# Shaping a Minibinder Against the Toxin HigB-2

The starting design is an 84-residue minibinder that lays its β-strands against a helix and a strand of the bacterial toxin HigB-2. All structures and binding outcomes described here are computed rather than measured.

Target sequence: MQFIETPIFTKQIIELLEDAEYRRFQMILTLNPEAGDVIRGGGGLRKIRWSAQGRGKRGGIRVIYYILQEDGIYLLFAYPKNKQEDLSNEQLRVLRALIKEELS

Starting binder sequence: MTARELMRRFVREVRGAADPAAVVERFARAVREATGGDEAHIYLADADGRPLEKLSSEDIPARFRAVALVRKPGGRVTPYPVES

Predicted structure:
Amino acid sequence: MQFIETPIFTKQIIELLEDAEYRRFQMILTLNPEAGDVIRGGGGLRKIRWSAQGRGKRGGIRVIYYILQEDGIYLLFAYPKNKQEDLSNEQLRVLRALIKEELS
Amino acid sequence: MTARELMRRFVREVRGAADPAAVVERFARAVREATGGDEAHIYLADADGRPLEKLSSEDIPARFRAVALVRKPGGRVTPYPVES
């Protein structure tokens, strides 16, 4: 199993989580890859909420990811929960297209 | 010794250790060296996958899970999970 990040996810996650918080998130997802909800109409995309420890209500985030058939996890997008509740239809379409064309 | 073998040894040694944090640090270093990684970190979780924040021997349950997260050259992260 490997974690594979899109370039935009890498930039986003550095801005959203401290390094130690991100490693805890990765541990959680390693132990429970299916912890996130399947996104309706997402073609297998999942979303998971993550709250930074000790942050309270300051900065929950959402992470969009995909479980690869070859036992990998593709981390595609992250955003603060207070910015939006769900992906826009346009965002979903773009992410689905990325999965369809870039995963082999 | 492989990372998987090291992690199996880790779960046998960490529970009941006088200083579990020291055991974590030593095994993280061993895993990093065995894998050729740039960094390695070991995290513990209970049987439900919830993180164990305190590493005293009294706080580590009989059944627990652990993960080594290894950053490889090139920046990708490889996890090595194990159950007690």

On the binder's first strand, His41 and Tyr43 meet Arg23 of the target helix. The following loop places Pro51 against target Met27 and Ile28 and pairs Glu53 with target Arg24. The second strand brings Arg65, Val67 and Leu69 onto the same helix. The third runs beside the target's N-terminal strand, where binder Val77 shares backbone hydrogen bonding with target Phe3. This design is the first lead.

## 1. His41 to Glu

Binder His41 rests against target Arg23. The Glu41 variant is predicted to lose affinity and is set aside.

It has no reliably modelled binding position, so contacts cannot explain the loss. Placing an acid near an arginine evidently does not guarantee a useful salt bridge.

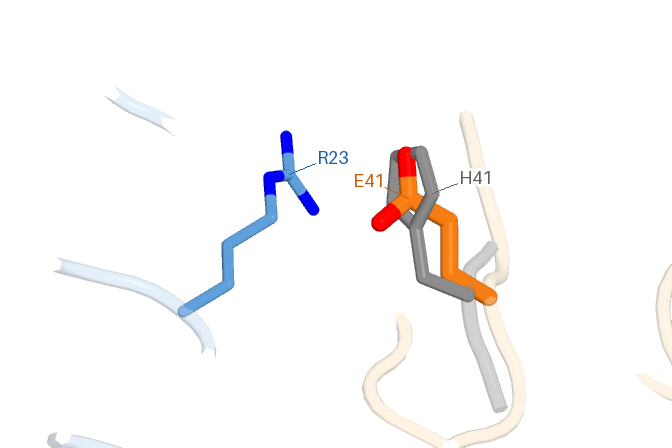
His41 to Glu beside target Arg23, with the old side chain in gray, the new one in orange and the target in blue. Here and below, any dashes link polar atoms that lie close in one sampled model; the description keeps to bonds found in a majority of the models.

## 2. Pro51 to Phe and Val77 to His

Binder Pro51 touches target Met27 and Ile28, while Val77 pairs with and leans on target Phe3. Together, the mutations are computed to be strongly unfavorable, and the starting design remains the current lead.

No dependable complex emerges. Both replacements are bulkier, so crowding is plausible, though it cannot be assigned to either site.

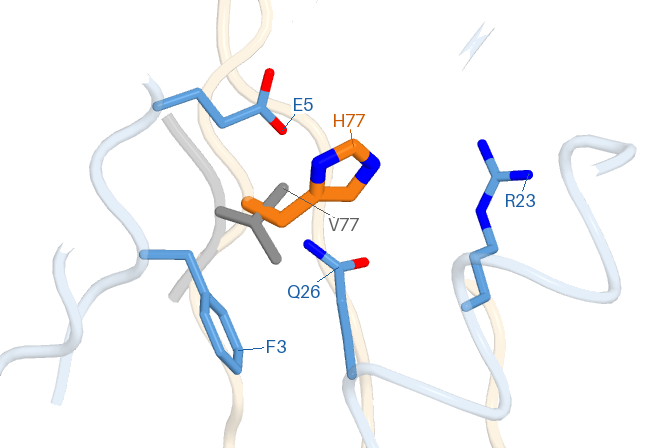
Val77 to His, with target Phe3, Glu5, Arg23 and Gln26.

## 3. Ala45 to Met and Glu53 to Arg

Ala45, on the binder's first strand, only grazes target Met27 and Leu31, and Glu53 forms a salt bridge with target Arg24. With both mutations, the binder is predicted to grip the target far less well, and neither is kept.

The new contacts are uncertain. Arginine would turn an attraction into a repulsion, and methionine may need more room than alanine leaves.

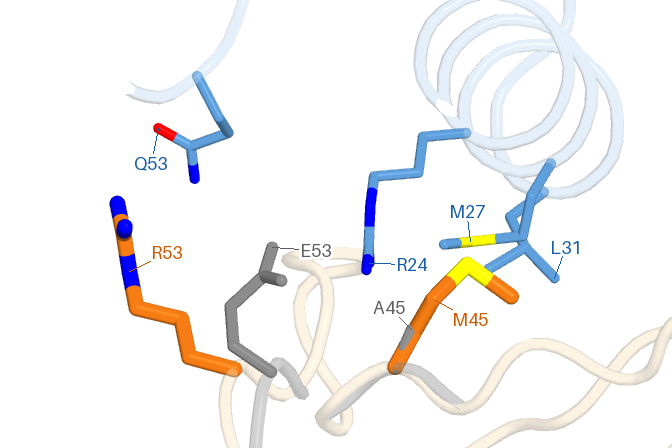
Ala45 to Met and Glu53 to Arg, laid onto the earlier design's pose, with target Arg24, Met27, Leu31 and Gln53.

## 4. Tyr43 to Phe and Glu53 to Ser

Binder Tyr43 lies against target Arg23 and Met27 and hydrogen-bonds to the former, while Glu53 pairs with target Arg24. This candidate is predicted to lose much of its affinity and is dropped.

Its placement is unresolved. The mutations remove a hydroxyl and a negative charge, both partners of target arginines, but their separate costs are unknown.

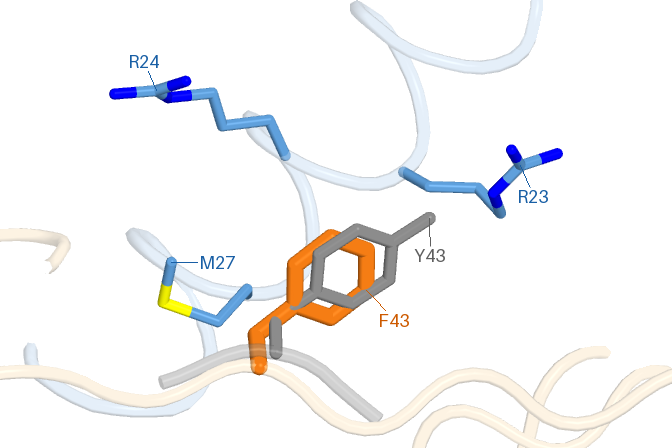
Tyr43 to Phe, with target Arg23, Arg24 and Met27.

## 5. Leu69 to Gln

Leu69, on the binder's second strand, nestles against target Arg23 and Gln26. The mutation is strongly unfavorable in the prediction, so leucine stays.

Although no trustworthy pose results, a single mutation locates the problem. Arginine and glutamine have hydrocarbon stems beneath their polar tips, and these probably suit a nonpolar neighbor better than an amide.

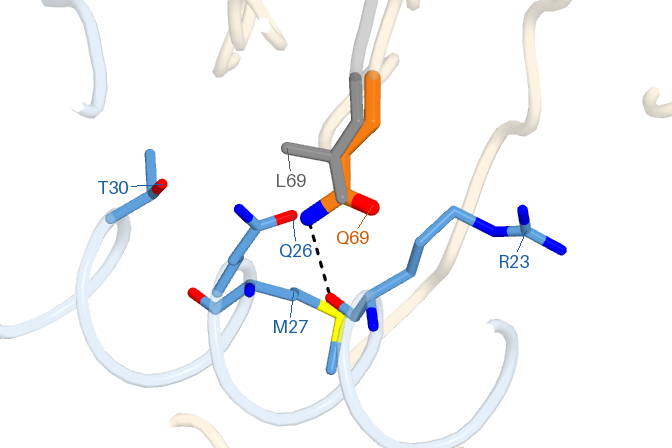
Leu69 to Gln, with target Arg23, Gln26, Met27 and Thr30.

## 6. Thr78 to Lys

Thr78, on the binder's third strand, brushes target Met1 and Gln2. With lysine here, the binder is expected to hold the target about as well as before, and the current lead keeps threonine.

Lys78 makes the same glancing contacts. The side chain seems too lightly engaged for its length or charge to matter much.

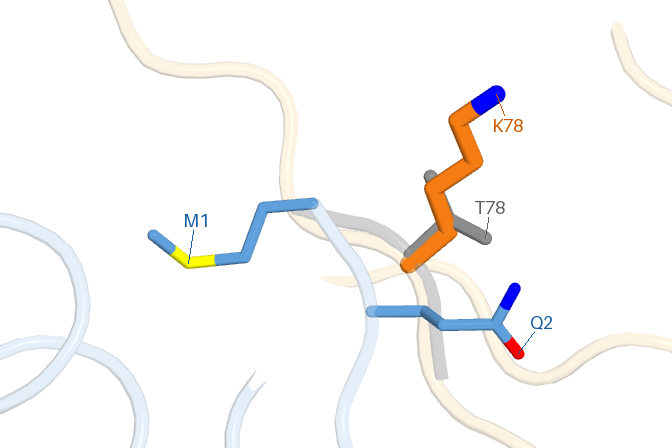
Thr78 to Lys, with target Met1 and Gln2.

## 7. Glu53 to Lys and Leu69 to Glu

Binder Glu53 offsets the charge of target Arg24, and Leu69 covers target Arg23 and Gln26. The double variant suffers a large loss of predicted affinity and is discarded.

It cannot be placed with confidence. Lys53 may repel target Arg24, while Glu69 puts a charge where glutamine already fares poorly. Either could be enough.

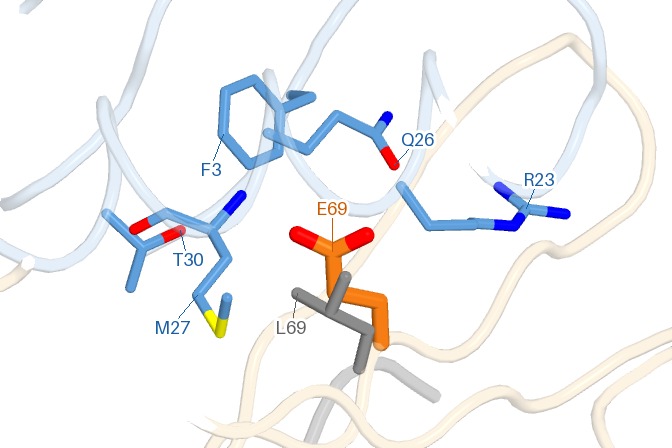
Leu69 to Glu, with target Phe3, Arg23, Gln26, Met27 and Thr30.

## 8. Arg65 to Tyr

Arg65, on the binder's second strand, lies against target Leu31 and hydrogen-bonds to its backbone. The mutation is computed to be strongly favorable, and this candidate becomes the current lead.

Tyr65 gives up the hydrogen bond but stays against target Leu31. Elsewhere, binder Tyr43 and Glu53 settle onto target Arg24, and Ala45 onto target Met27. A broad aromatic ring probably covers the leucine better than a flexible, charged chain does.

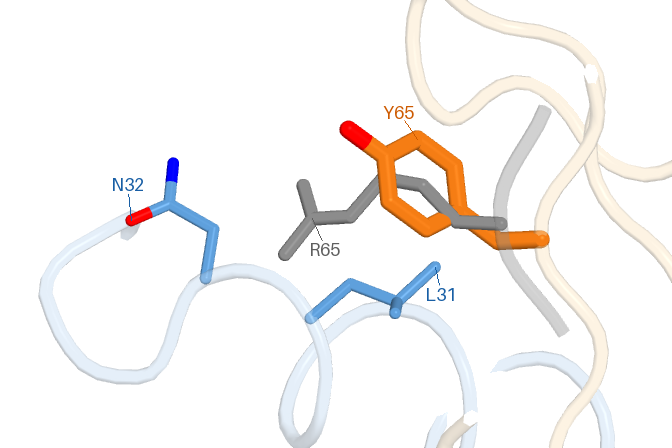
Arg65 to Tyr, with target Leu31 and Asn32.

## 9. Tyr65 to Lys

The binder's new Tyr65 sits on target Leu31. With lysine in its place, the modelled grip is far weaker, so tyrosine is retained.

Lys65 still reaches target Leu31, but binder Pro51 and Glu53 lose their packing against target Arg24, as does Arg76 against target Gln2. Both long, positive side chains trail tyrosine here, which suggests that the ring helps seat the wider interface.

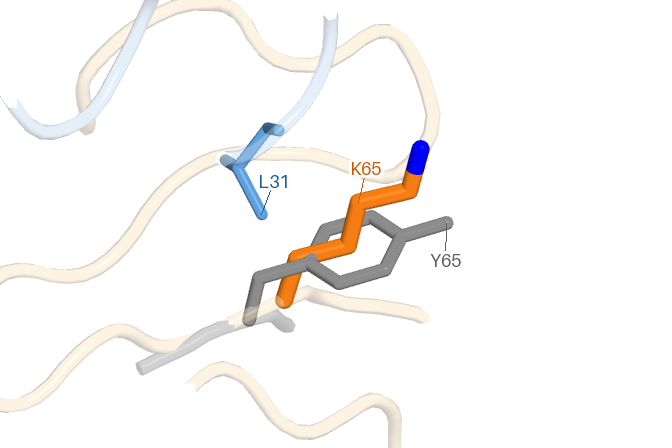
Tyr65 to Lys, with target Leu31.

## 10. Glu53 to Ser and Val67 to Tyr

In the current lead, Glu53 forms its salt bridge with target Arg24 and also touches target Gln53. Binder Val67 sits among target Met27, Thr30 and Leu31. The variant's predicted affinity falls sharply, and it is not carried forward.

No clear binding arrangement is found. Tyrosine may overfill the space that valine occupies, although the missing salt bridge could also be responsible.

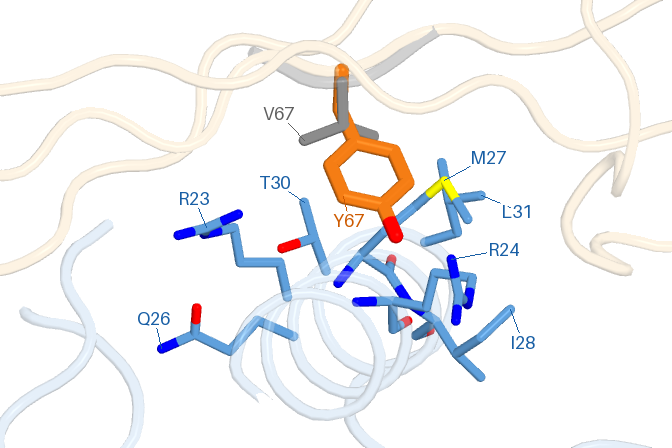
Val67 to Tyr, laid onto the earlier design's pose, with target Arg23, Arg24, Gln26, Met27, Ile28, Thr30 and Leu31.

## 11. Val77 to Thr and Pro79 to Leu

On the binder's third strand, Val77 pairs with target Phe3, and Pro79 touches target Met1, Phe3 and Thr30. The combination is predicted to be highly unfavorable, leaving the current lead unchanged.

The complex is too uncertain to interpret. Threonine resembles valine in shape, whereas leucine projects farther than proline and might crowd the target, but this candidate does not separate their effects.

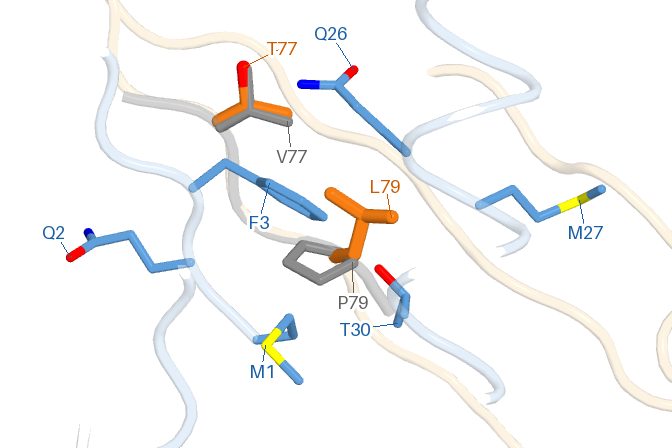
Pro79 to Leu and Val77 to Thr, with target Met1, Gln2, Phe3, Gln26, Met27 and Thr30.

## 12. Tyr43 to Phe and Arg76 to Lys

Binder Tyr43 now spans target Arg23, Arg24 and Met27. Arg76, on the third strand, hydrogen-bonds to target Gln2, touches target Ile4 and forms a salt bridge with target Glu102. With both mutations, the binder is expected to grip far more weakly, and neither is adopted.

There is no reliable structure to inspect. Lysine keeps the charge but lacks arginine's reach and branched hydrogen-bonding group. Phenylalanine is also suspect, having now appeared in two poor pairs.

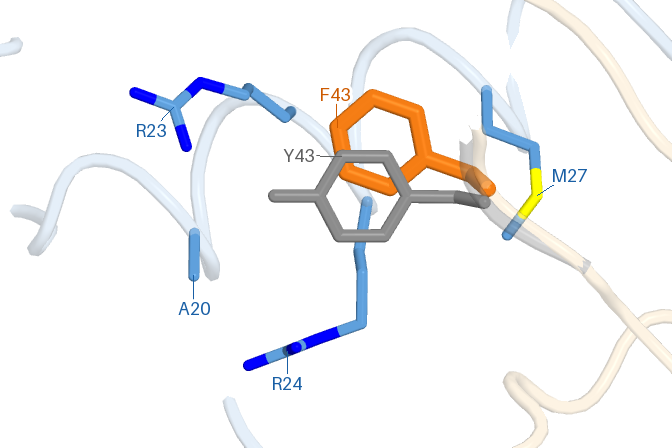
Tyr43 to Phe, laid onto the earlier design's pose, with target Ala20, Arg23, Arg24 and Met27.

## 13. Val67 to Thr and Leu69 to Phe

Binder Val67 contacts target Met27, Thr30 and Leu31, and Leu69 contacts target Arg23 and Gln26. This variant loses a great deal of computed affinity, so the current lead stands.

Its contacts cannot be established. Threonine brings a hydroxyl to a largely nonpolar patch, and phenylalanine adds rigid bulk. Either may spoil the fit along the helix.

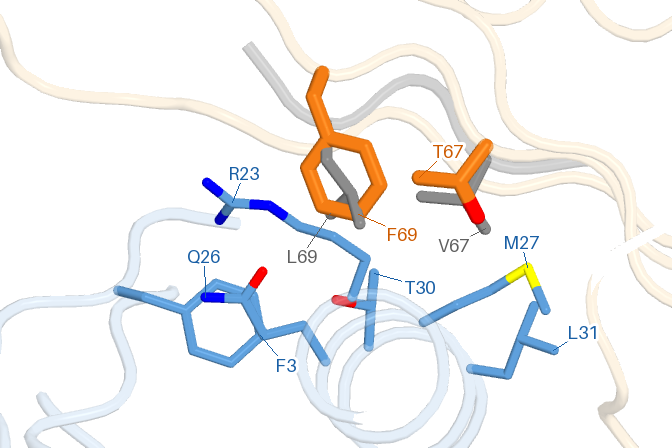
Leu69 to Phe and Val67 to Thr, with target Phe3, Arg23, Gln26, Met27, Thr30 and Leu31.

## 14. Val77 to Glu

Binder Val77 engages target Phe3 through both packing and backbone pairing. Glutamate here is predicted to be very unfavorable and is not kept.

No convincing pose remains. A longer, charged side chain probably sits poorly beside the phenyl ring, and it lacks the β-branching that encourages a strand conformation.

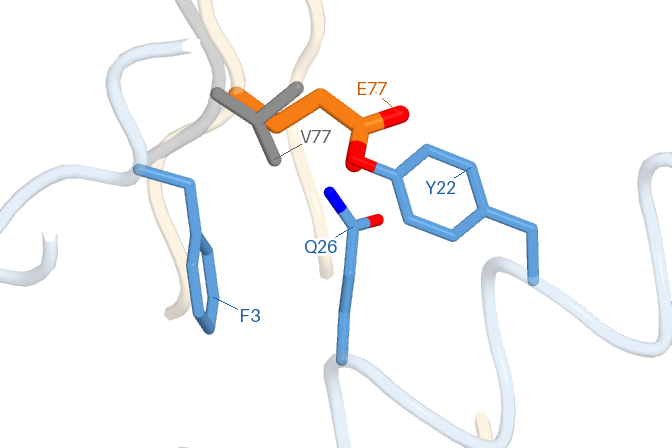
Val77 to Glu, laid onto the earlier design's pose, with target Phe3, Tyr22 and Gln26.

## 15. Pro79 to Thr

Binder Pro79 rests against target Met1, Phe3 and Thr30. With threonine here, the binder is predicted to grip the target better, and this candidate, still carrying Tyr65, becomes the current lead.

Thr79 stays against target Phe3 and Thr30, pairs its backbone with target Met1, and adds hydrogen bonds to the Met1 backbone and to Thr30. Proline has no backbone NH to donate, so replacing it probably extends the strand pairing. Leucine also has an NH yet fares poorly in candidate 11, so threonine's compact shape and hydroxyl may matter too.

Elsewhere, binder Arg71 gains a salt bridge with target Asp19, although the like-charged binder Glu39 also approaches that residue. The extra packing gained in candidate 8 recedes.

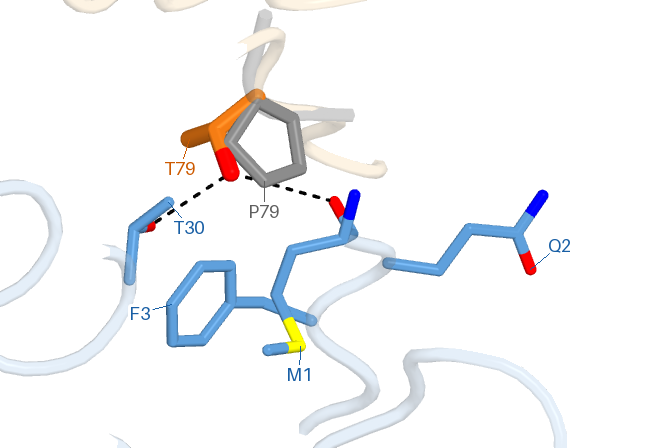
Pro79 to Thr, with target Met1, Gln2, Phe3 and Thr30.

## 16. Tyr43 to Leu and Val77 to Thr

In the current lead, Tyr43 touches target Arg23 and Met27 and hydrogen-bonds to that arginine, while Val77 pairs with and leans on target Phe3. The double variant gains predicted affinity, and both mutations are kept.

Leu43 forgoes the hydrogen bond but lies against target Arg23, Arg24 and Met27. Thr77 keeps the backbone pairing with target Phe3 without the packing. Binder Ala45 again meets target Met27, Arg71 hydrogen-bonds to target Gln26, and Gly75 pairs its backbone with target Glu5. The smaller leucine may let the sheet settle more closely, but neither mutation can be credited alone.

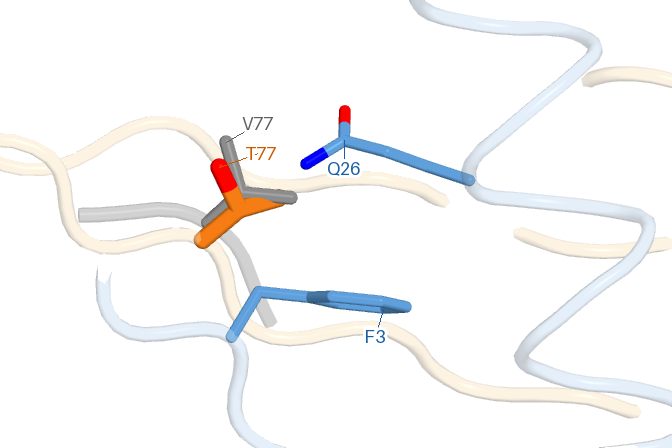
Val77 to Thr, with target Phe3 and Gln26.

## What HigB-2 wants from a binder

The best design is candidate 16, which carries Tyr43 to Leu, Arg65 to Tyr, Val77 to Thr and Pro79 to Thr. Its interface is confidently modelled, and its predicted binding is far better than that of the starting design.

Final binder sequence: MTARELMRRFVREVRGAADPAAVVERFARAVREATGGDEAHILLADADGRPLEKLSSEDIPARFYAVALVRKPGGRTTTYPVES

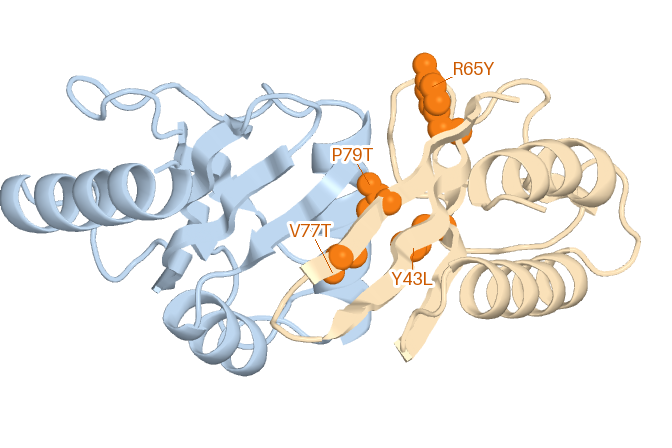
The final complex, with the target in pale blue, the binder in pale orange and side chains that differ from the start as orange spheres.

Along the target helix, the predictions favor a closely fitted, mostly nonpolar surface. The clearest evidence supports tyrosine at binder position 65, against target Leu31, and leucine at 69, against target Arg23 and Gln26. Binder Leu43, Ala45, Pro51 and Val67 surround target Met27, though each is tested only in combination. At the edges, binder Glu53 and Arg71 complement the charges of target Arg24 and Asp19.

Along the target's N-terminal strand, the predictions favor extended backbone pairing, with binder positions 75, 77 and 79 meeting target Glu5, Phe3 and Met1. A compact, β-branched residue suits position 77, and threonine at 79 offers both a backbone NH and a hydroxyl.

The predictions disfavor glutamate at binder positions 41 and 77, glutamine at 69 and flexible positive side chains at 65. Paired mutations warn, less conclusively, against removing or reversing the charge at 53 and against adding bulk where the binder already fits closely.